Mutating a minibinder against a VapC family toxin

The target was a type II toxin-antitoxin system VapC family toxin from Myxococcota.

Target sequence: MRIVLDAGALIALERRDKRLWSVLKLAATRRDDVLVPSTVVAQVWRGTRRQASLARALDQCVITGFDGMARDVGLLCGRTRTTDICDAHVALVATRSGDILYTGDPDDLEPLIAVCSGAAPVILPC

Starting minibinder sequence: GEEEEEKEERRAIRIFYEFLAEFGEEANDSSSKSSKEYLEEFREYAKENGVPEDAIEEFEDEFKEILDELRQ

The predicted pose of the binder on its target:
């Protein structure tokens, strides 16, 4: 399994949400990949001491690069008339590489995922 | 066959991730539900989502072991 996290999922991990930490422990035990788009890291990372739990969570994740996807993100934004490059990056990572997407706002991600080519992930709120 | 069994296995694993997302607070809180009670709820959830009982039974020991680790 490959599991994709958006900013809402990272915020939940920072707050020590038991549901999301259980998901990380299951993934570690099964050796499933947990993918975080690099733009999502930029959305939430501030380098504060309160982020120690988030830092530990990110150490268990594969950070998915933006540079190779930059033009595709731009095309998705143009096609859907959004300026939210981070949500577009999430949608592309999720449809290209994800089996499951944990998102803080499924309503924002579903329209972007619907226009992506590739298999839609199972979208789970957090 | 083997292809169908592999698809059912992947479905069971996906359902477990879904169950944890919906009911993960109880997974970490043995004071609210025993591990046995929590696993019984997983079995019912998996059946409702069309997971064959054979696939559930095959992975039940693995899921119990993971749950016990979560509750440490």
């Amino acid at each position: 399994m490959r599991i994709v996290l958006d900013a809402g999922a990272l915020i939940a991990l920072e707050r020590r949400d038991k549901r999301l930490w259980s998901v990380l422990k299951l993934a570690a035990t099964r050796r499933d990949d947990v993918l975080v788009p690099s733009t999502v890291v930029a959305q939430v990372w501030r380098g504060t001491r309160r982020q120690a739990s988030l830092a530990r969570a990110l150490d268990q994740c594969v950070i998915t690069g933006f540079d190779g996807m930059a033009r595709d993100v731009g095309l998705l934004c143009g096609r859907t008339r959004t300026t939210d490059i981070c949500d577009a990056h999430v949608a592309l990572v999720a449809t290209r590489s994800g089996d499951i997407l944990y998102t803080g706002d499924p309503d924002d991600l579903e329209p972007l995922i619907a226009v992506c080519s590739g298999a839609a992930p199972v979208i789970l709120p957090c | 066959g083997e292809e169908e069994e592999e698809k059912e296995e992947r479905r069971a694993i996906r359902i477990f991730y879904e169950f944890l997302a919906e009911f993960g607070e109880e997974a970490n809180d043995s004071s609210s539900k025993s591990s046995k009670e929590y696993l019984e709820e997983f079995r019912e959830y998996a059946k409702e989502n069309g997971v064959p009982e054979d696939a559930i039974e095959e992975f039940e020991d693995e899921f119990k072991e993971i749950l016990d680790e979560l509750r440490q």

All structures and binding effects described here came from computational prediction, and none was measured.

The first mutant changed binder Asn28 to Leu, in helix 2, and was expected to make little difference. Asn28 had rested against target Lys18 and formed hydrogen bonds with that residue's backbone and with target Ser22. Leucine, similar in size but nonpolar, kept only the packing. The bonds apparently added little net benefit, and the starting design remained the baseline.

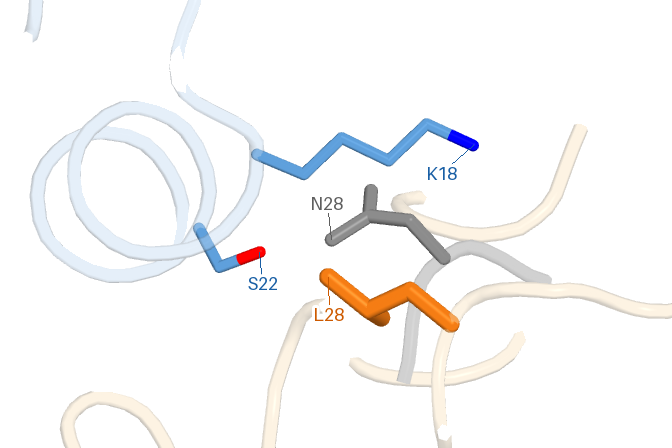
Binder Asn28 to Leu, with the old side chain in gray, the new one in orange, and target Lys18 and Ser22 in blue. In every panel, a dashed line is a polar contact in that particular model; the text follows the consensus of the predictions, so the two can differ.

Changing binder Glu25 to Ala, also in helix 2, was predicted to be roughly neutral. Glutamate had lain against target Arg19 without forming a salt bridge, and alanine still touched it. Opposite charges can be neighbors without contributing much, as seemed true here. The mutation was not kept.

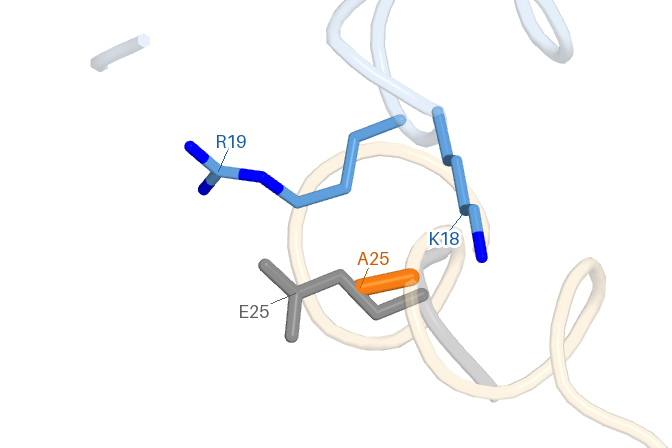
Binder Glu25 to Ala, beside target Lys18 and Arg19.

Binder Tyr17 to Ala, in helix 1, was expected to hurt. The tyrosine had nestled among target Met1, Ile3, Val23, Leu26, Ala27, Asp32 and Ile100, with a hydrogen bond to Asp32 and a backbone hydrogen bond to Tyr102. With alanine, the binder could not be placed reliably on the target. A methyl group probably left this largely hydrophobic pocket unfilled, and the baseline stood.

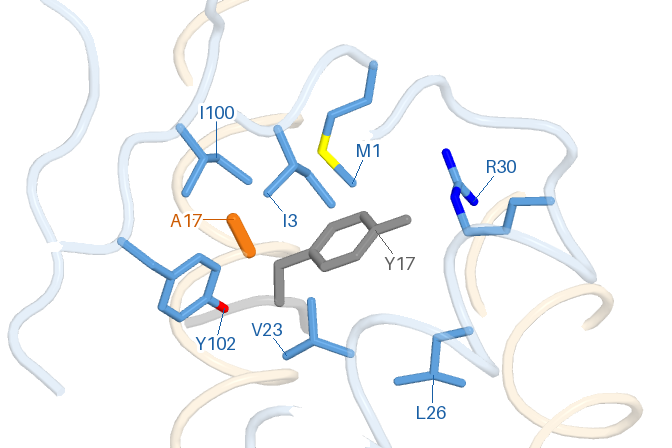
Binder Tyr17 to Ala, among target Met1, Ile3, Val23, Leu26, Arg30, Ile100 and Tyr102.

The next mutant took binder Tyr17 to Phe, and it too was expected to hurt. Phenylalanine preserved the ring and removed only the hydroxyl, yet the binding arrangement became uncertain. This suggested that the hydroxyl mattered, plausibly through its hydrogen bond to target Asp32. Tyrosine stayed.

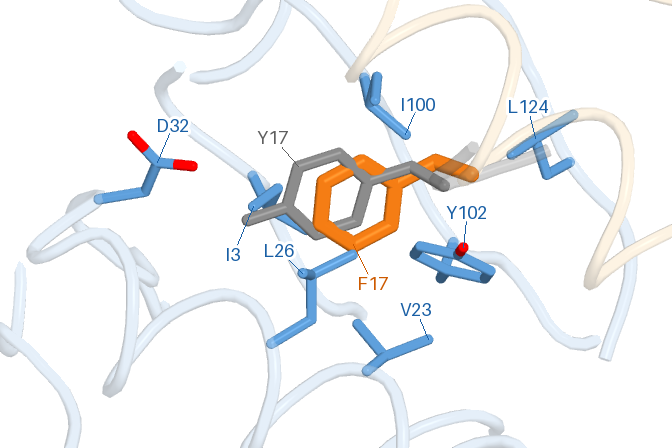
Binder Tyr17 to Phe, with target residues including Val23, Leu26, Asp32 and Tyr102.

Mutating binder Tyr17 to Trp was predicted to hurt as well, and was not adopted. No dependable model of the complex emerged. Tryptophan is aromatic and can donate a hydrogen bond, but it is wider and holds its donor elsewhere, so it may have been unable to fit the pocket while reaching target Asp32.

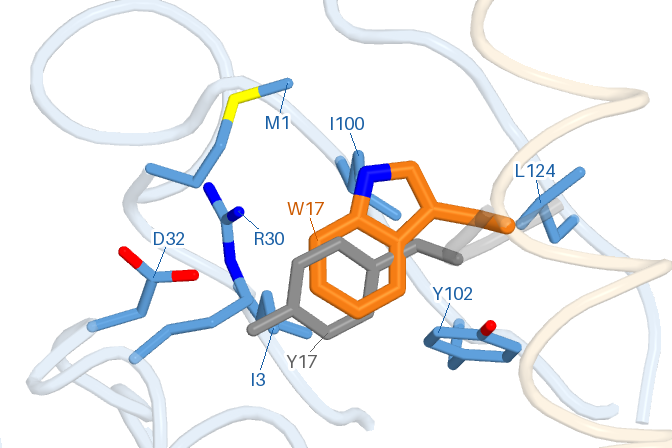
Binder Tyr17 to Trp, with target residues including Met1, Arg30, Asp32 and Ile100.

Binder Ile13 to Ser, in helix 1, was expected neither to help nor to hurt. Isoleucine had leaned on target Met1 and Arg30, whereas serine touched Met1 and hydrogen-bonded to Arg30. Elsewhere, binder Phe59 gained contact with target Arg30, while binder Leu20 lost its packing on target Ser22 and Leu26. Gains and losses may have cancelled, and the baseline kept isoleucine.

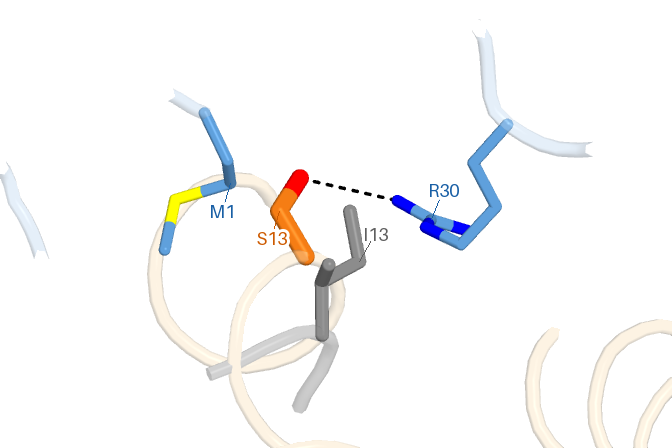
Binder Ile13 to Ser, next to target Met1 and Arg30.

The helix 1 mutation of binder Phe16 to Met was expected to help, and this mutant became the baseline. Both side chains lay against target Leu26. Binder Glu62 gained packing on target Arg30, and binder Arg14 lost touch with target Met1. A flexible methionine may have followed the nonpolar surface more closely than a rigid ring, although the contacts alone did not establish why it did better.

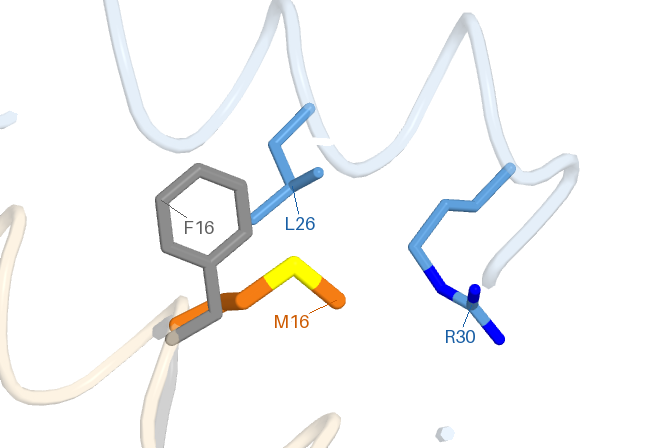
Binder Phe16 to Met, near target Leu26 and Arg30.

In helix 4, binder Ile66 to Phe was also predicted to help. Isoleucine had contacted target Leu26 and Thr29, while phenylalanine covered Lys25 and Leu26. Binder Tyr17 additionally reached target Arg30, though binder Glu69 lost a salt bridge with target Lys25. Lysine has a long hydrocarbon stem, and laying a broad ring against it and the adjacent leucine may have outweighed the lost charge pair. Phe66 joined Met16 in the baseline.

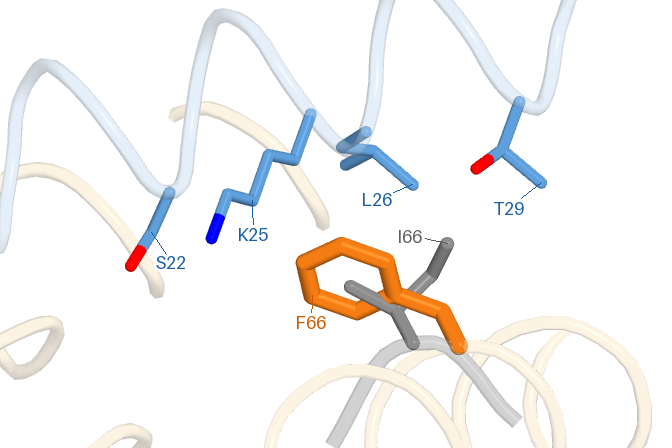
Binder Ile66 to Phe, alongside target Ser22, Lys25, Leu26 and Thr29.

Binder Tyr17 to Arg was expected to hurt badly and was discarded. Where tyrosine had filled the target's pocket, arginine gave no trustworthy bound arrangement. It could in principle have paired with target Asp32, but burying a charge among so many hydrophobic side chains probably cost more than such a pairing could repay.

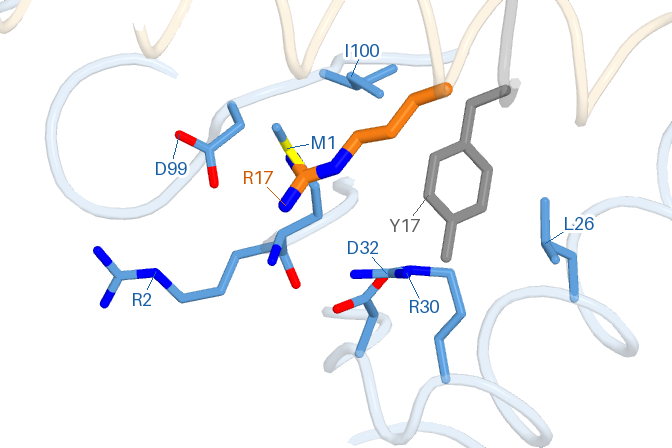
Binder Tyr17 to Arg, overlaid on the earlier design's pose, with target residues including Met1, Leu26, Arg30, Asp32 and Ile100.

Changing binder Arg14 to Ile, in helix 1, was expected to help. Arginine had touched target Ile100 and Val122. Isoleucine held on to both and added Met1, while binder Phe66 gained contact with target Ser22. The target side chains around position 14 were nonpolar, so a compact hydrophobic residue likely suited them better than a long, charged one. Ile14 was carried forward.

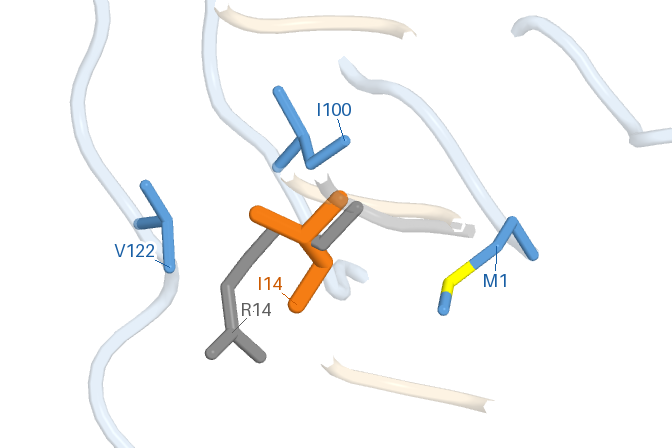
Binder Arg14 to Ile, facing target Met1, Ile100 and Val122.

Binder Asn28 to Leu came up again on this baseline, with no appreciable change predicted. Leucine once more stayed against target Lys18 but gave up the hydrogen bond to its backbone. Binder Glu25 picked up contact with that lysine, and binder Phe66 parted from target Ser22. The position again appeared tolerant, and asparagine remained.

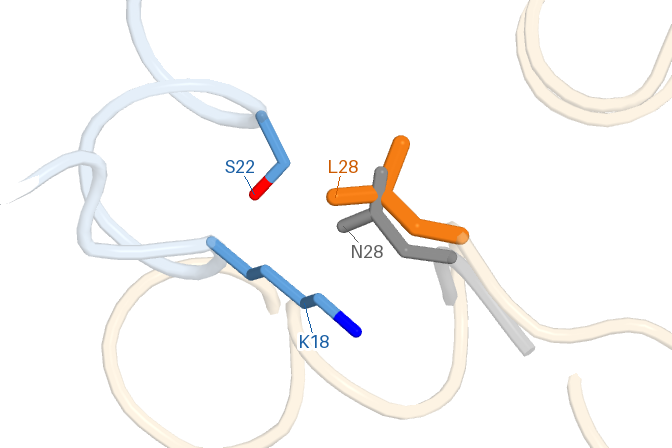
Binder Asn28 to Leu, shown with target Lys18 and Ser22.

Binder Ala21 to His, in helix 1, was expected to help and entered the baseline. Alanine had reached only target Tyr102, but histidine also met target Arg19, Leu20, Val23 and Cys126. Binder Asn28 meanwhile traded its hydrogen bond to the backbone of target Lys18 for one to target Ser22. The likely explanation was that a modest, partly polar ring filled space that alanine had left open.

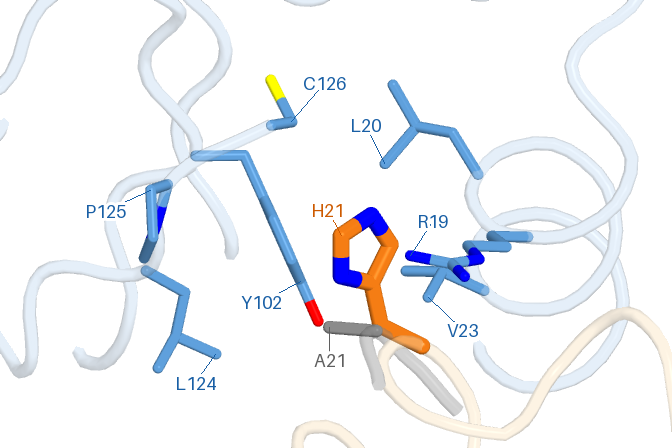
Binder Ala21 to His, among target Arg19, Leu20, Val23, Tyr102, Leu124, Pro125 and Cys126.

Mutating the binder's Leu20 to Val, in helix 1, was predicted to hurt greatly, so leucine stayed. Both residues sat against target Ser22 and Leu26, and the contacts did not account for so large an effect. Valine is shorter and branches close to the backbone, which makes it less comfortable in a helix. Looser packing or a less stable helix might have been responsible.

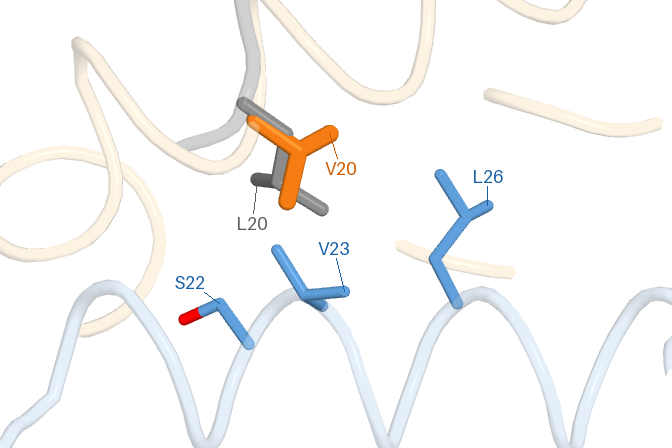
Binder Leu20 to Val, opposite target Ser22, Val23 and Leu26.

In helix 4, binder Leu70 to Val was expected to hurt severely. Leucine had only grazed target Ser22 and Lys25, and valine settled against Lys25, so the local contacts offered no clear cause. Farther away, binder Tyr17 lost its backbone hydrogen bond to target Tyr102, and binder His21 shifted from target Leu20 and Val23 toward Leu124 and Pro125. The mutation may have disturbed how the binder's helices sat together. It was dropped.

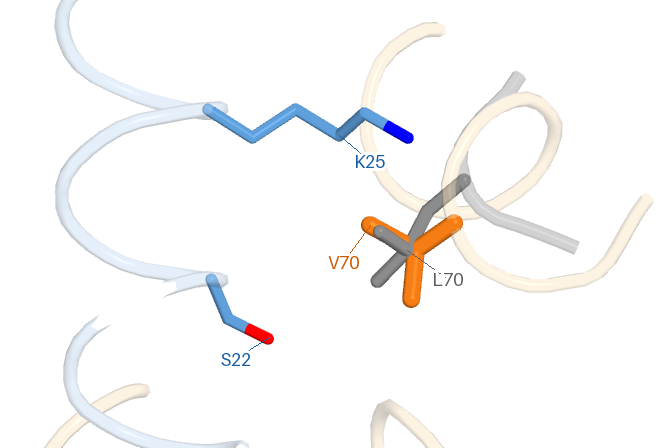
Binder Leu70 to Val, near target Ser22 and Lys25.

The mutant carrying binder Glu22 to Asp, in helix 1, was expected to hurt binding and was set aside. Glutamate had just brushed target Arg19, and aspartate had no lasting partner on the target. Binder Tyr17 and His21 changed contacts just as in the preceding mutant. Aspartate keeps the charge but favors helices less, which could have unsettled the helix bearing those residues.

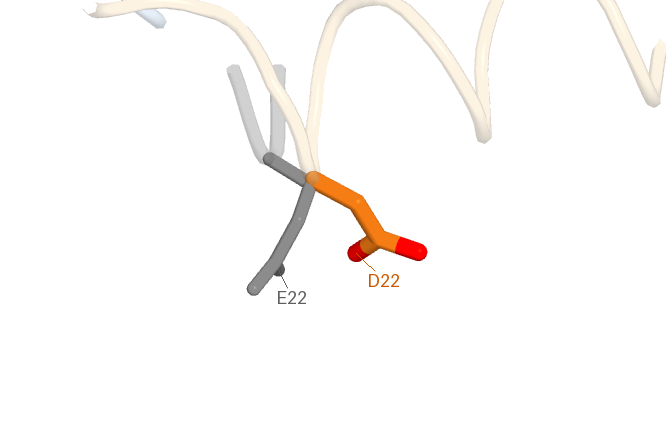
Binder Glu22 to Asp, with no target residue close enough to be drawn.

Binder Lys7 to Arg, early in helix 1, was predicted to hurt. Neither side chain made persistent contact with the target. Binder Tyr17 again lost its bond to target Tyr102, and binder His21 lost contact with target Leu20 and Val23, but how this distant, charge-preserving swap could have caused that was unclear. The baseline retained lysine.

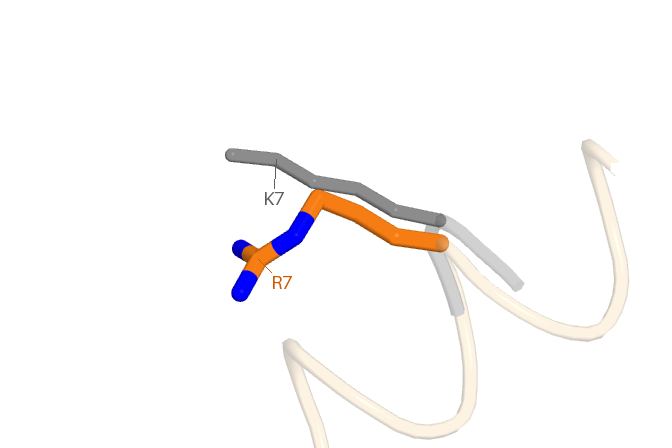
Binder Lys7 to Arg, with no target residue near enough to appear.

Taking binder Glu69 to Ile, in helix 4, was expected to hurt. Glutamate had no consistent target partner in this baseline, and isoleucine merely skimmed target Lys25 and Thr29. The bond between binder Tyr17 and target Tyr102 disappeared here too. The mutation probably left a hydrophobic group exposed with little packing in return, and it was not kept.

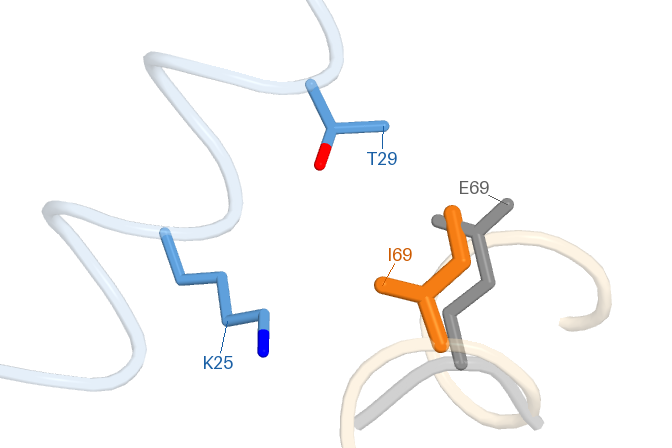
Binder Glu69 to Ile, beside target Lys25 and Thr29.

Binder Glu18 to Ser, in helix 1, was predicted to hurt, leaving the baseline unchanged. Either residue touched target Leu124, but with serine, binder His21 lost contact with target Arg19 and Leu20, and binder Tyr17 lost its bond to target Tyr102. Being smaller and a poorer helix former, serine may have supported this stretch of the interface less well.

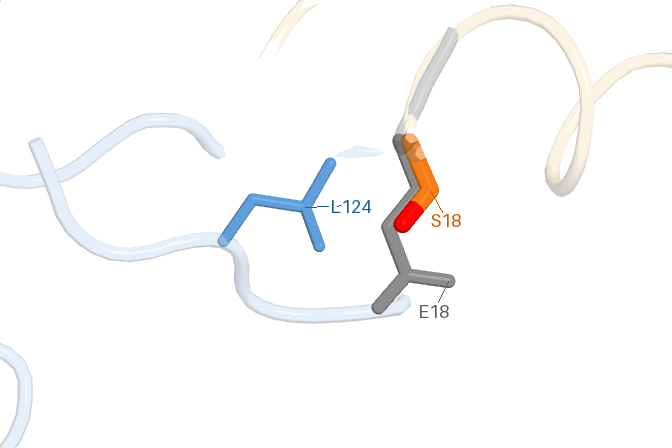
Binder Glu18 to Ser, next to target Leu124.

Changing binder His21 to Trp was expected to hurt. Tryptophan kept histidine's contacts with target Arg19, Leu20, Tyr102 and Cys126, added Leu124 and Pro125, and made hydrogen bonds involving backbone atoms with Arg19 and Pro125. However, it lost target Val23, while binder Tyr17 and Asn28 lost their bonds to target Tyr102 and Ser22, respectively. The larger ring may have won its extra contacts at the expense of the surrounding fit. Histidine stayed.

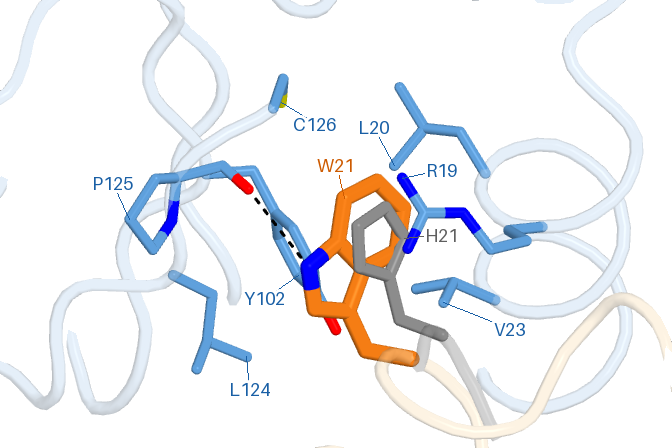
Binder His21 to Trp, among target Arg19, Leu20, Val23, Tyr102, Leu124, Pro125 and Cys126.

The best design overall combined Arg14 to Ile, Phe16 to Met, Ala21 to His and Ile66 to Phe. Together these mutations were expected to help greatly relative to the starting design, and the interface was modelled with confidence.

Final minibinder sequence: GEEEEEKEERRAIIIMYEFLHEFGEEANDSSSKSSKEYLEEFREYAKENGVPEDAIEEFEDEFKEFLDELRQ

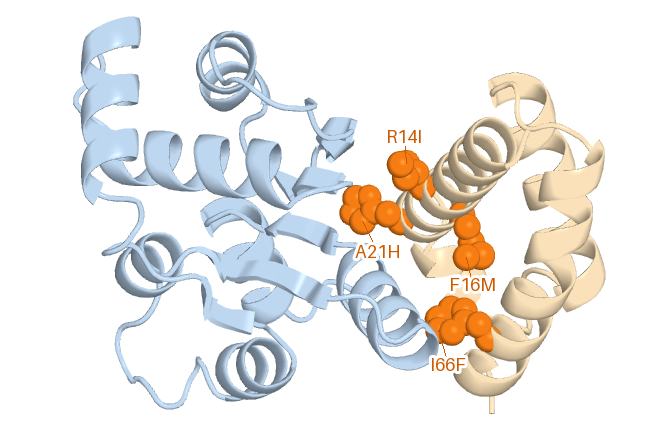
The whole final complex, with the target in pale blue, the binder in pale orange, and the side chains that differ from the start as orange spheres.

Against this target, the predictions favored an interface carried mainly by binder helix 1 and centered on Tyr17, whose ring filled a mostly hydrophobic pocket and whose hydroxyl could bond to target Asp32. Around it, they favored isoleucine at binder position 14 against target Met1, Ile100 and Val122, and methionine at 16 and leucine at 20 against target Leu26. Binder position 21 did best with the medium-sized ring of histidine, near target Val23 and Tyr102. From helix 4, the preferred Phe66 covered target Lys25 and Leu26. The final model also had salt bridges from binder Arg10 to target Asp99 and from binder Glu62 to target Arg30, although neither binder residue was mutated to test their value.

Binder positions 13, 25 and 28 tolerated the substitutions tried. The predictions argued against replacing Tyr17, even with another aromatic residue, enlarging His21 to tryptophan, or shortening binder Leu20 or Leu70 to valine. They also favored keeping binder Lys7, Glu18, Glu22 and Glu69 over the alternatives tried, so having little contact with the target did not make a residue safe to change.